# Side-chain swaps in an antibody Fv against very short patch repair endonuclease

Target, very short patch repair endonuclease (residues written without a prefix): MDVFSPEKRSQVMSRIRSKDTKPEKIIRSILHKLGFRFRINRKDLPGKPDIVLPKYKTVIFVHGCFWHQHEGCKYAVMPKSNTNYWKPKLTKNVDRDKLNVKRLNEIGWNVLTIWECQIPTITKSPQIIEGKIKKEIY

Starting Fv (heavy chain HC and light chain LC, each numbered sequentially): VH: EVQLVESGGGLVQPGGSLRLSCAASGFTYSDFNSHWVRKAPGKGLEWVARINDNGSYTRYADSVKGRFTISADTSKNTAYLQMNSLRAEDTAVYYCSRVTFIGPDLREYWGQGTLVTVSS VL: DIQMTQSPSSLSASVGDRVTITCRASQDIGDNLAWYQEKPGKAPKLLIYSADYLVSGVPSRFSGSRSGTDFTLTISSLQPEDFATYYCQQVLNKILTFGQGTKVEIK

Modelled complex:
Amino acid sequence: MDVFSPEKRSQVMSRIRSKDTKPEKIIRSILHKLGFRFRINRKDLPGKPDIVLPKYKTVIFVHGCFWHQHEGCKYAVMPKSNTNYWKPKLTKNVDRDKLNVKRLNEIGWNVLTIWECQIPTITKSPQIIEGKIKKEIY
Amino acid sequence: EVQLVESGGGLVQPGGSLRLSCAASGFTYSDFNSHWVRKAPGKGLEWVARINDNGSYTRYADSVKGRFTISADTSKNTAYLQMNSLRAEDTAVYYCSRVTFIGPDLREYWGQGTLVTVSS
Amino acid sequence: DIQMTQSPSSLSASVGDRVTITCRASQDIGDNLAWYQEKPGKAPKLLIYSADYLVSGVPSRFSGSRSGTDFTLTISSLQPEDFATYYCQQVLNKILTFGQGTKVEIK
Repeated sequence: MDVFSPEKRSQVMSRIRSKDTKPEKIIRSILHKLGFRFRINRKDLPGKPDIVLPKYKTVIFVHGCFWHQHEGCKYAVMPKSNTNYWKPKLTKNVDRDKLNVKRLNEIGWNVLTIWECQIPTITKSPQIIEGKIKKEIY
Repeated sequence: EVQLVESGGGLVQPGGSLRLSCAASGFTYSDFNSHWVRKAPGKGLEWVARINDNGSYTRYADSVKGRFTISADTSKNTAYLQMNSLRAEDTAVYYCSRVTFIGPDLREYWGQGTLVTVSS
Repeated sequence: DIQMTQSPSSLSASVGDRVTITCRASQDIGDNLAWYQEKPGKAPKLLIYSADYLVSGVPSRFSGSRSGTDFTLTISSLQPEDFATYYCQQVLNKILTFGQGTKVEIK
């Protein structure tokens, strides 16, 4: 059984969308303190990436684990109830994410995904994000 | 001491197969991406294949796509290159390399190479 | 497809000379370019990555720079051990491409 009733889940999901800048803002703050130059208003790129790093020809998506179905993550379990609502919605997000990565790669951008569950670790050790960016490229 | 040692090279006829191994020892961490790079006689360096640290993602040069397969066995700390349908132009010294980052710093290691000769 | 045009293909120089080698990428690759040194019978050695980041332990006479899609390796004062072949390498979309190499020979 899901933790929330259908009505409460809908309300919680709505509030999550209204707070969608918080994880991105944490990552931007870390990048700024590390001295990275980045841009946030490249709506012309497939998937409208949260962060763009021109120096590394790399875009960053900051994804919620449930919403984008982080594989192997405890926060990304497909709900067992109300499957007719959840399965198509979550599958559509995963398929769109894959398509966006493909399109970005085709026009010469490396793509890094930072999952929300990784943010506490990155906050404690900010240098981890620099390694993630470079390792995604090499 | 940290080492990468290639093995499995040799003489093979066109159309044949070889499997190269890249055994790693002395490493204190395991999050490397692995690469194969070759150098043919009289030619420059050519990247061949890449596999990420957990083995889930691979990339190949167009010249070998469909014929070569990179893989890794993390329990043996060894990367492999399966080479099928070999051609004369595949004759080269094959190097394996590993790369990771410790914070901002790159760590890259190379083996000494293994010779593959494809000839009648 | 990213093409790397490396020049010159060879050059002759004397100890103490300033040597400049260039690579041009066919499209914007950001700073995702590395420089390698190769000597006969030895594995390649990484000198510079991210266009201008000197690898620890590499002598400071080596430097890299970028202007748009043009990348330069400079050896400020050539030493006897620097006679070798040099390659640029781009890394984009997890595909690696080497330039054709520049052989630096004793004049």

All structures and binding effects described here were computed, not measured.

## 1. LC L92K

LC L92K, in CDR-L3, was predicted to bind more weakly than the starting design, the first incumbent. The leucine had packed against K57 and G108, whereas the lysine found no stable partner, perhaps because K55 and K57 made the area unfavorable for another positive charge. The pose shifted, adding a salt bridge from HC R50 to E136 but breaking CDR-L1 contacts with K55 and K57.

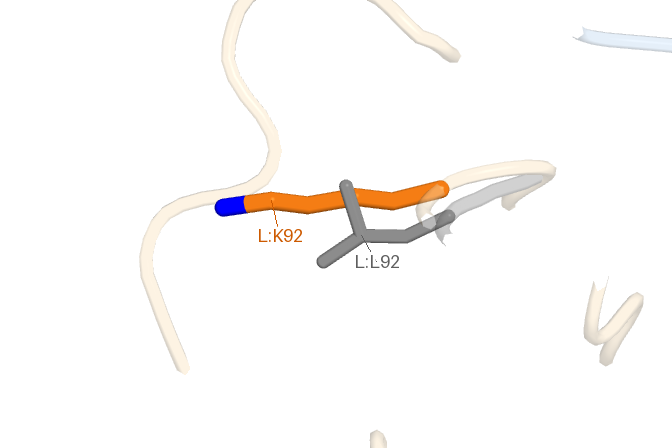
LC L92K with the old binder laid onto the new pose, old side chain gray and new orange; target residues, blue in these close-ups, are too distant to appear. Dashes in these pictures mark polar contacts in a single prediction; the text goes by what most predictions agree on, which may be fewer bonds.

## 2. HC N33G

With HC N33G in CDR-H1, computed binding went down sharply. The asparagine had hydrogen-bonded to the backbone of K135 and Y138 and packed against K135. The mutant could not be placed reliably on the target, suggesting that this side chain anchored the target's C-terminal end.

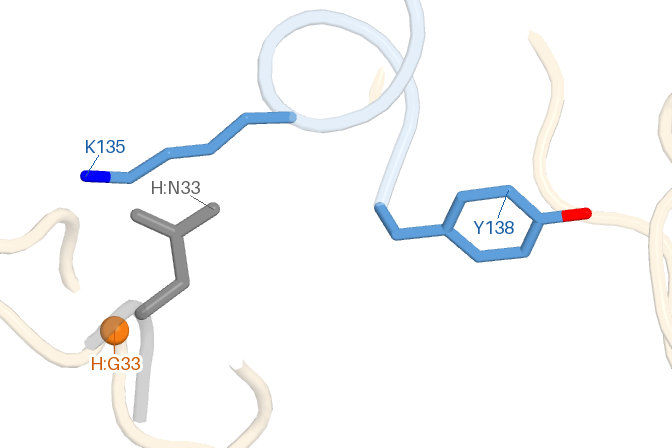
HC N33G laid onto the earlier design's pose, with target K135 and Y138.

## 3. HC R50W

The CDR-H2 swap HC R50W was predicted to be deleterious. Arginine had donated a hydrogen bond to the Y138 backbone, but tryptophan only grazed that residue, probably lacking the reach and flexibility to replace it. HC P104 also lost E130 and K134, although HC R59 gained a hydrogen bond to N105.

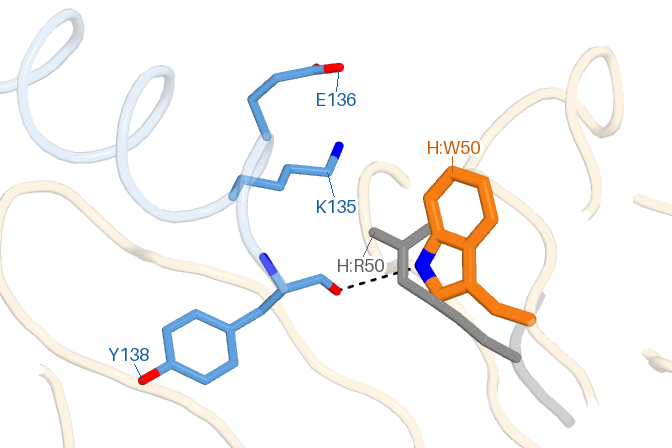
HC R50W with target K135, E136 and Y138.

## 4. LC N32V

LC N32V, in CDR-L1, was predicted to be neutral and was not kept. Valine gave up the asparagine's hydrogen bond to the Y56 backbone but still packed on Y56 and I137, while HC R50 gained a bond to the I137 backbone. The lost bond appeared dispensable so long as the packing survived.

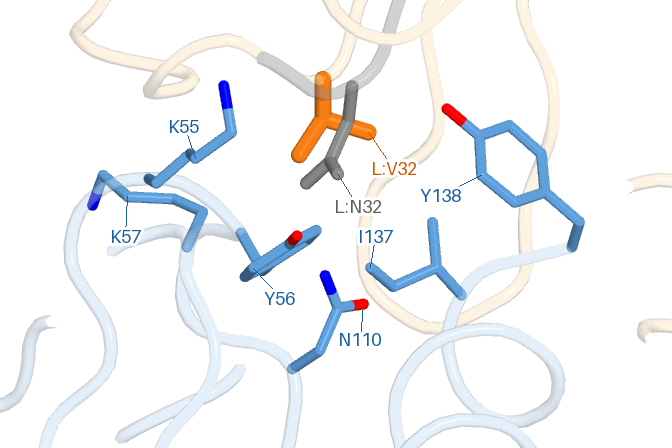
LC N32V with target K55, Y56, K57, N110, I137 and Y138.

## 5. HC F101L

Computed binding stayed about level with HC F101L in CDR-H3, and the incumbent was retained. The phenyl ring had lain against G131, K134, K135 and Y138; leucine kept only G131 and K134. HC L106 picked up packing on Y138 as HC V99 lost it, which may have partly compensated.

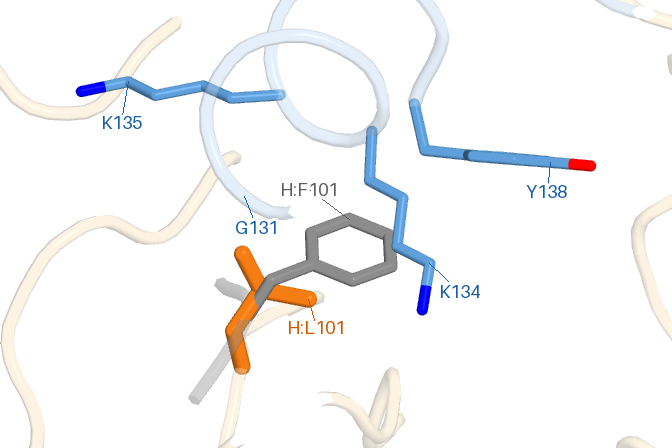
HC F101L with target G131, K134, K135 and Y138.

## 6. LC S50R

The CDR-L2 mutant LC S50R was predicted to bind more weakly. The serine's backbone had hydrogen-bonded to Y138. Arginine instead bonded to the K55 backbone and packed on Y56, but brought its positive charge close to that of K55. Repulsion and the lost Y138 bond plausibly outweighed the new contacts.

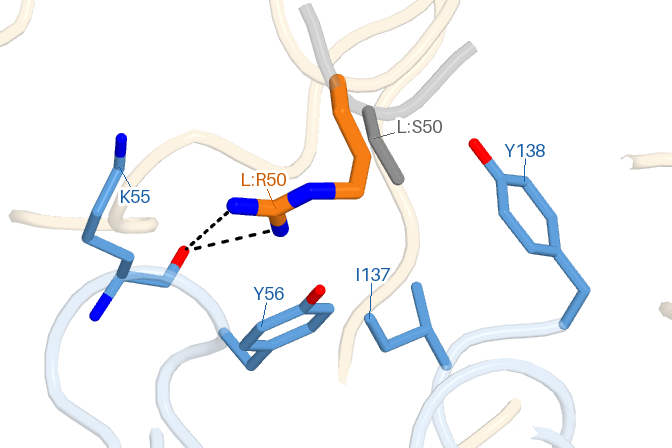
LC S50R with target K55, Y56, I137 and Y138.

## 7. LC N32I

LC N32I left computed binding essentially unchanged and was not adopted. Isoleucine could not bond to the Y56 backbone, but extended the packing from Y56 and I137 to K57 and Y138. Losses elsewhere, including LC D28 on K57 and the HC P104 bond to K134, may have cancelled any gain.

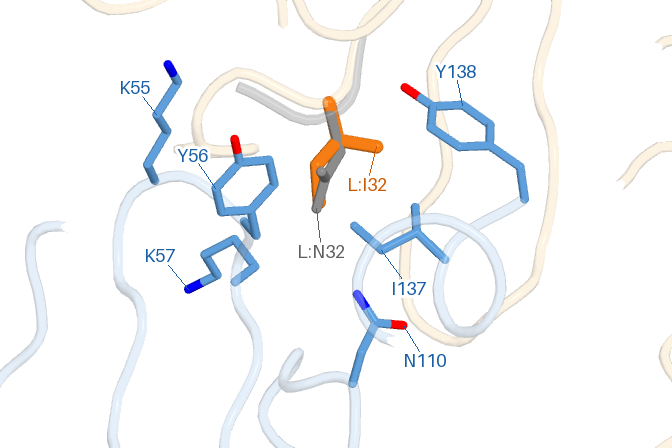
LC N32I with target K55, Y56, K57, N110, I137 and Y138.

## 8. LC N32D

For LC N32D, computed binding went down. Aspartate lost the asparagine's Y56 hydrogen bond and its packing, merely brushing K55 and I137 in a shifted pose. Since valine and isoleucine had managed without that bond, the likelier cause was a charge placed against the largely nonpolar Y56 and I137.

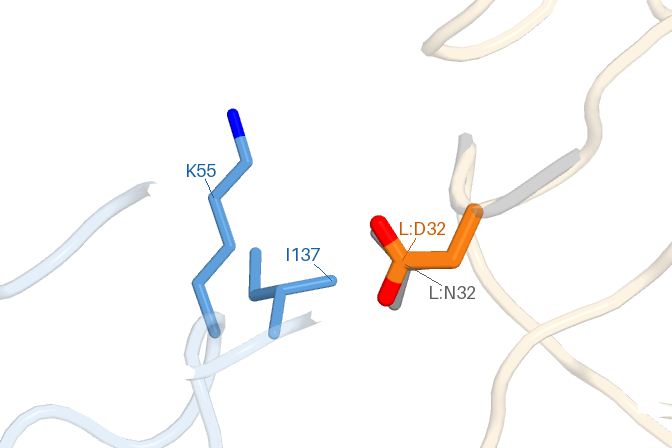
LC N32D with target K55 and I137, the old binder laid onto the new pose.

## 9. LC G30Y

LC G30Y, in CDR-L1, was predicted to bind more tightly and became the incumbent. Glycine had scarcely reached P54, K55 and K57, whereas tyrosine packed on K55, whose long aliphatic stem suits an aromatic ring. New contacts elsewhere, including HC L106 on Y138 and HC R50 with the E136 backbone, may have contributed. LC D28 left K57, and LC D31 lost its backbone bond to K55.

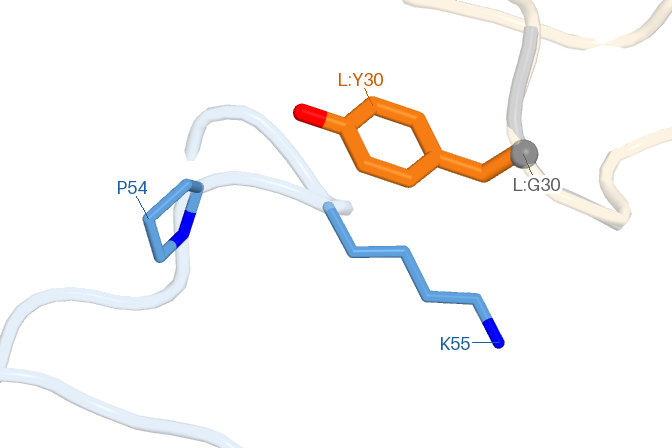
LC G30Y with target P54 and K55, the old binder laid onto the new pose.

## 10. LC Y30Q

LC Y30Q was predicted to be deleterious relative to the new incumbent. Glutamine made only glancing contact with K55, where tyrosine had packed, and LC N32 lost its packing on I137. Together with the glycine result, this suggested that the position benefited from a broad ring more than from length alone.

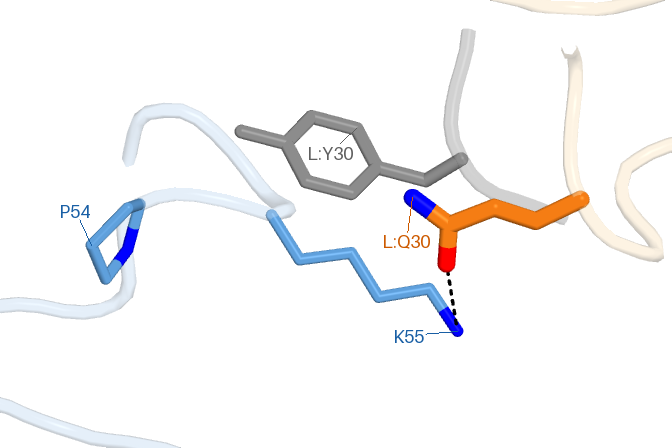
LC Y30Q with target P54 and K55.

## 11. HC F101I

HC F101I was predicted to bind more weakly. Isoleucine retained the ring's packing on K134, K135 and Y138 but not G131, and HC P104 lost E130. Leucine, tolerated in the earlier background, had kept G131, so reaching the helix surface exposed by this glycine may have mattered more than aromaticity.

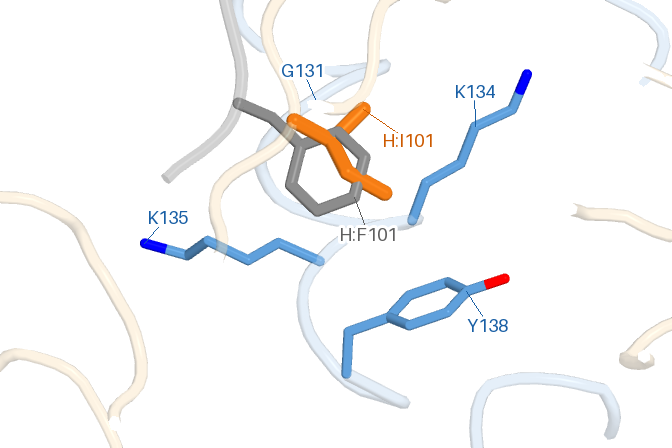
HC F101I with target G131, K134, K135 and Y138.

## 12. LC V91F

Computed binding fell with LC V91F in CDR-L3. Phenylalanine packed on I137 and Y138 just as valine had, and LC Y36 and LC Q89 gained hydrogen bonds to Y138. The contacts did not explain the decline; crowding by the larger ring was one possibility.

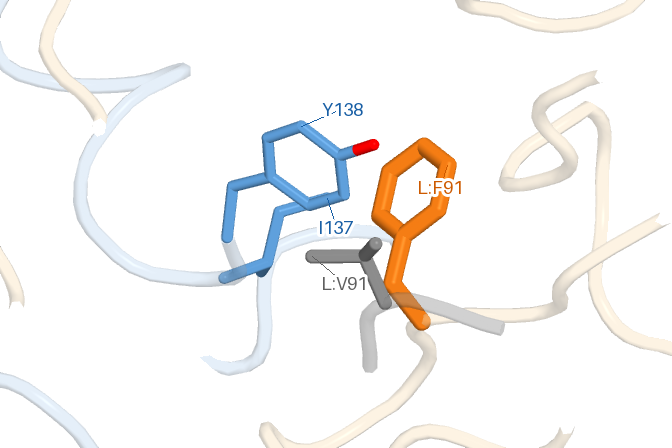
LC V91F with target I137 and Y138.

## 13. LC L92F

LC L92F was predicted to bind much more tightly and replaced the incumbent. In the LC Y30 background, leucine had only skimmed K55; phenylalanine packed against it, apparently complementing the tyrosine as another ring on this lysine. LC S50 also gained hydrogen bonds to K134 and Y138, HC P104 moved from E130 to Q127, and LC K94 lost its bond to N110. The benefit may therefore have extended beyond the ring's own contact.

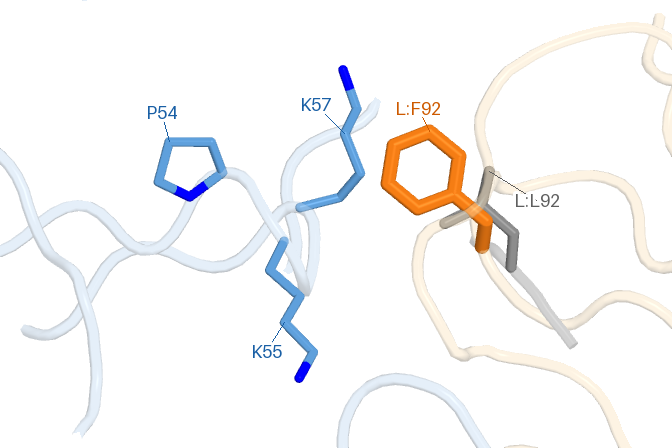
LC L92F with target P54, K55 and K57.

## 14. HC R59K

HC R59K, in CDR-H2, was predicted to be strongly deleterious. Arginine had lightly touched N110, E136 and I137; lysine made no lasting contact, although LC K94 regained its bond to N110. Such small changes did not account for the size of the effect, but positive charge alone was apparently insufficient.

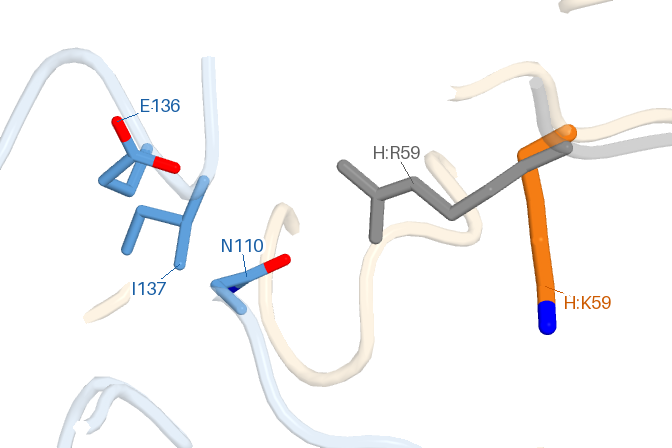
HC R59K with target N110, E136 and I137.

## 15. HC T100V

Computed binding dropped steeply with HC T100V in CDR-H3. Threonine had made marginal contact with K135, and valine made none that persisted. Hydrogen bonds from the HC D31 backbone to K135 and from LC S50 to K134 disappeared. Because the swap replaced a hydroxyl with a methyl, the hydroxyl may have helped to position the surrounding loops.

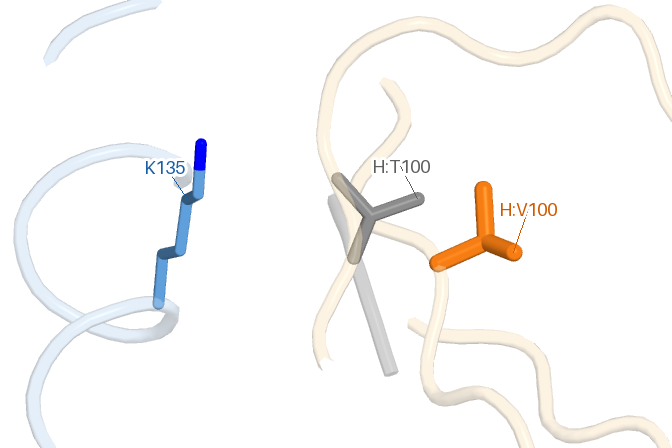
HC T100V with target K135.

## 16. LC D31N

The CDR-L1 swap LC D31N was predicted to be neutral and was not carried forward. The aspartate's salt bridge to K55 gave way to a faint contact, and LC F92 stopped packing on K55. The contacts did not explain this tolerance, which cautioned against crediting any single K55 interaction.

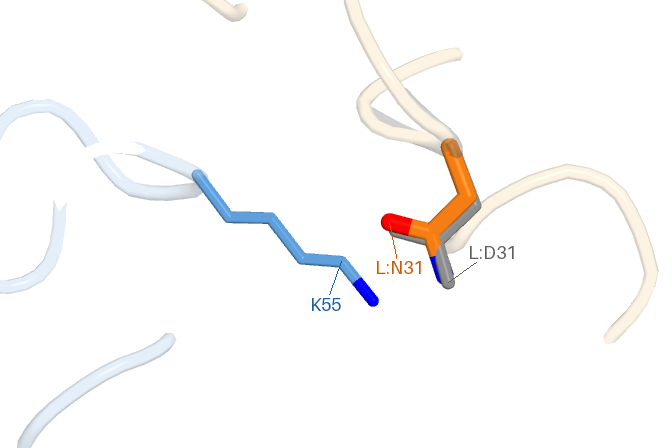
LC D31N with target K55.

## 17. HC G103L

HC G103L, in CDR-H3, was predicted to bind far more weakly. Glycine had sat lightly against Q127, I128 and G131. Leucine packed on Q127, but the HC D31 salt bridge to K135 and the HC F101 packing on Y138 were lost, and HC D53 came near the like-charged E136. The added bulk probably displaced the loop from the helix.

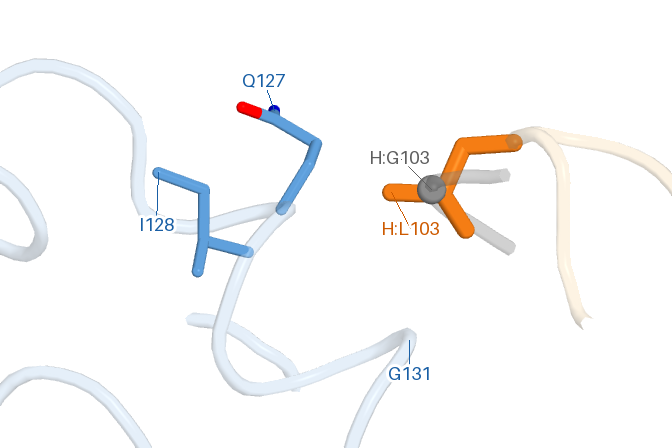
HC G103L with target Q127, I128 and G131, the old binder laid onto the new pose.

## Final design and target preferences

The best design carried LC G30Y/L92F. It was predicted to bind much more tightly than the starting Fv, with a confidently modelled interface.

Final sequence: VH: EVQLVESGGGLVQPGGSLRLSCAASGFTYSDFNSHWVRKAPGKGLEWVARINDNGSYTRYADSVKGRFTISADTSKNTAYLQMNSLRAEDTAVYYCSRVTFIGPDLREYWGQGTLVTVSS VL: DIQMTQSPSSLSASVGDRVTITCRASQDIYDNLAWYQEKPGKAPKLLIYSADYLVSGVPSRFSGSRSGTDFTLTISSLQPEDFATYYCQQVFNKILTFGQGTKVEIK

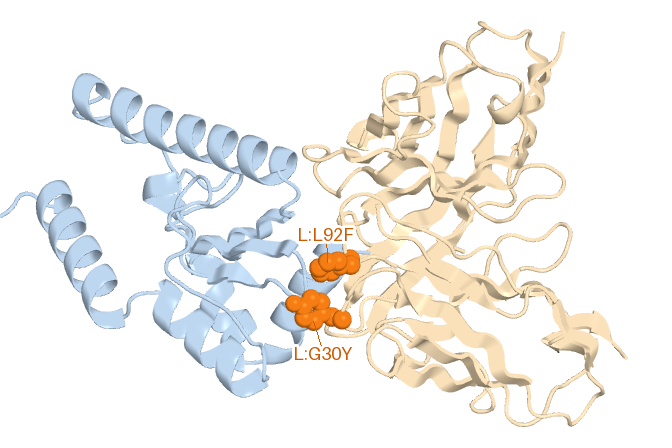
The final complex, target pale blue and binder pale orange, with the side chains that differ from the start as orange spheres.

At the target's C-terminal end, the predictions favored hydrogen-bond donors for the backbone, HC N33 and HC R50, alongside HC D31 and HC D53, whose acidic side chains paired with K135. They favored hydrophobic packing by a phenylalanine or leucine reaching G131 at HC 101, and by a compact valine against I137 and Y138 at LC 91. Around K55, the gains came from aromatic rings at LC 30 and LC 92, whereas the charge at LC 31 was dispensable. LC 32 accepted asparagine, valine or isoleucine.

The predictions disfavored positive charges near K55 and K57 at LC 50 and LC 92, an aspartate at LC 32, and added bulk at LC 91 or HC 103. They also favored keeping HC R59 and HC T100, where even conservative swaps sharply lowered computed binding despite little direct contact with the target.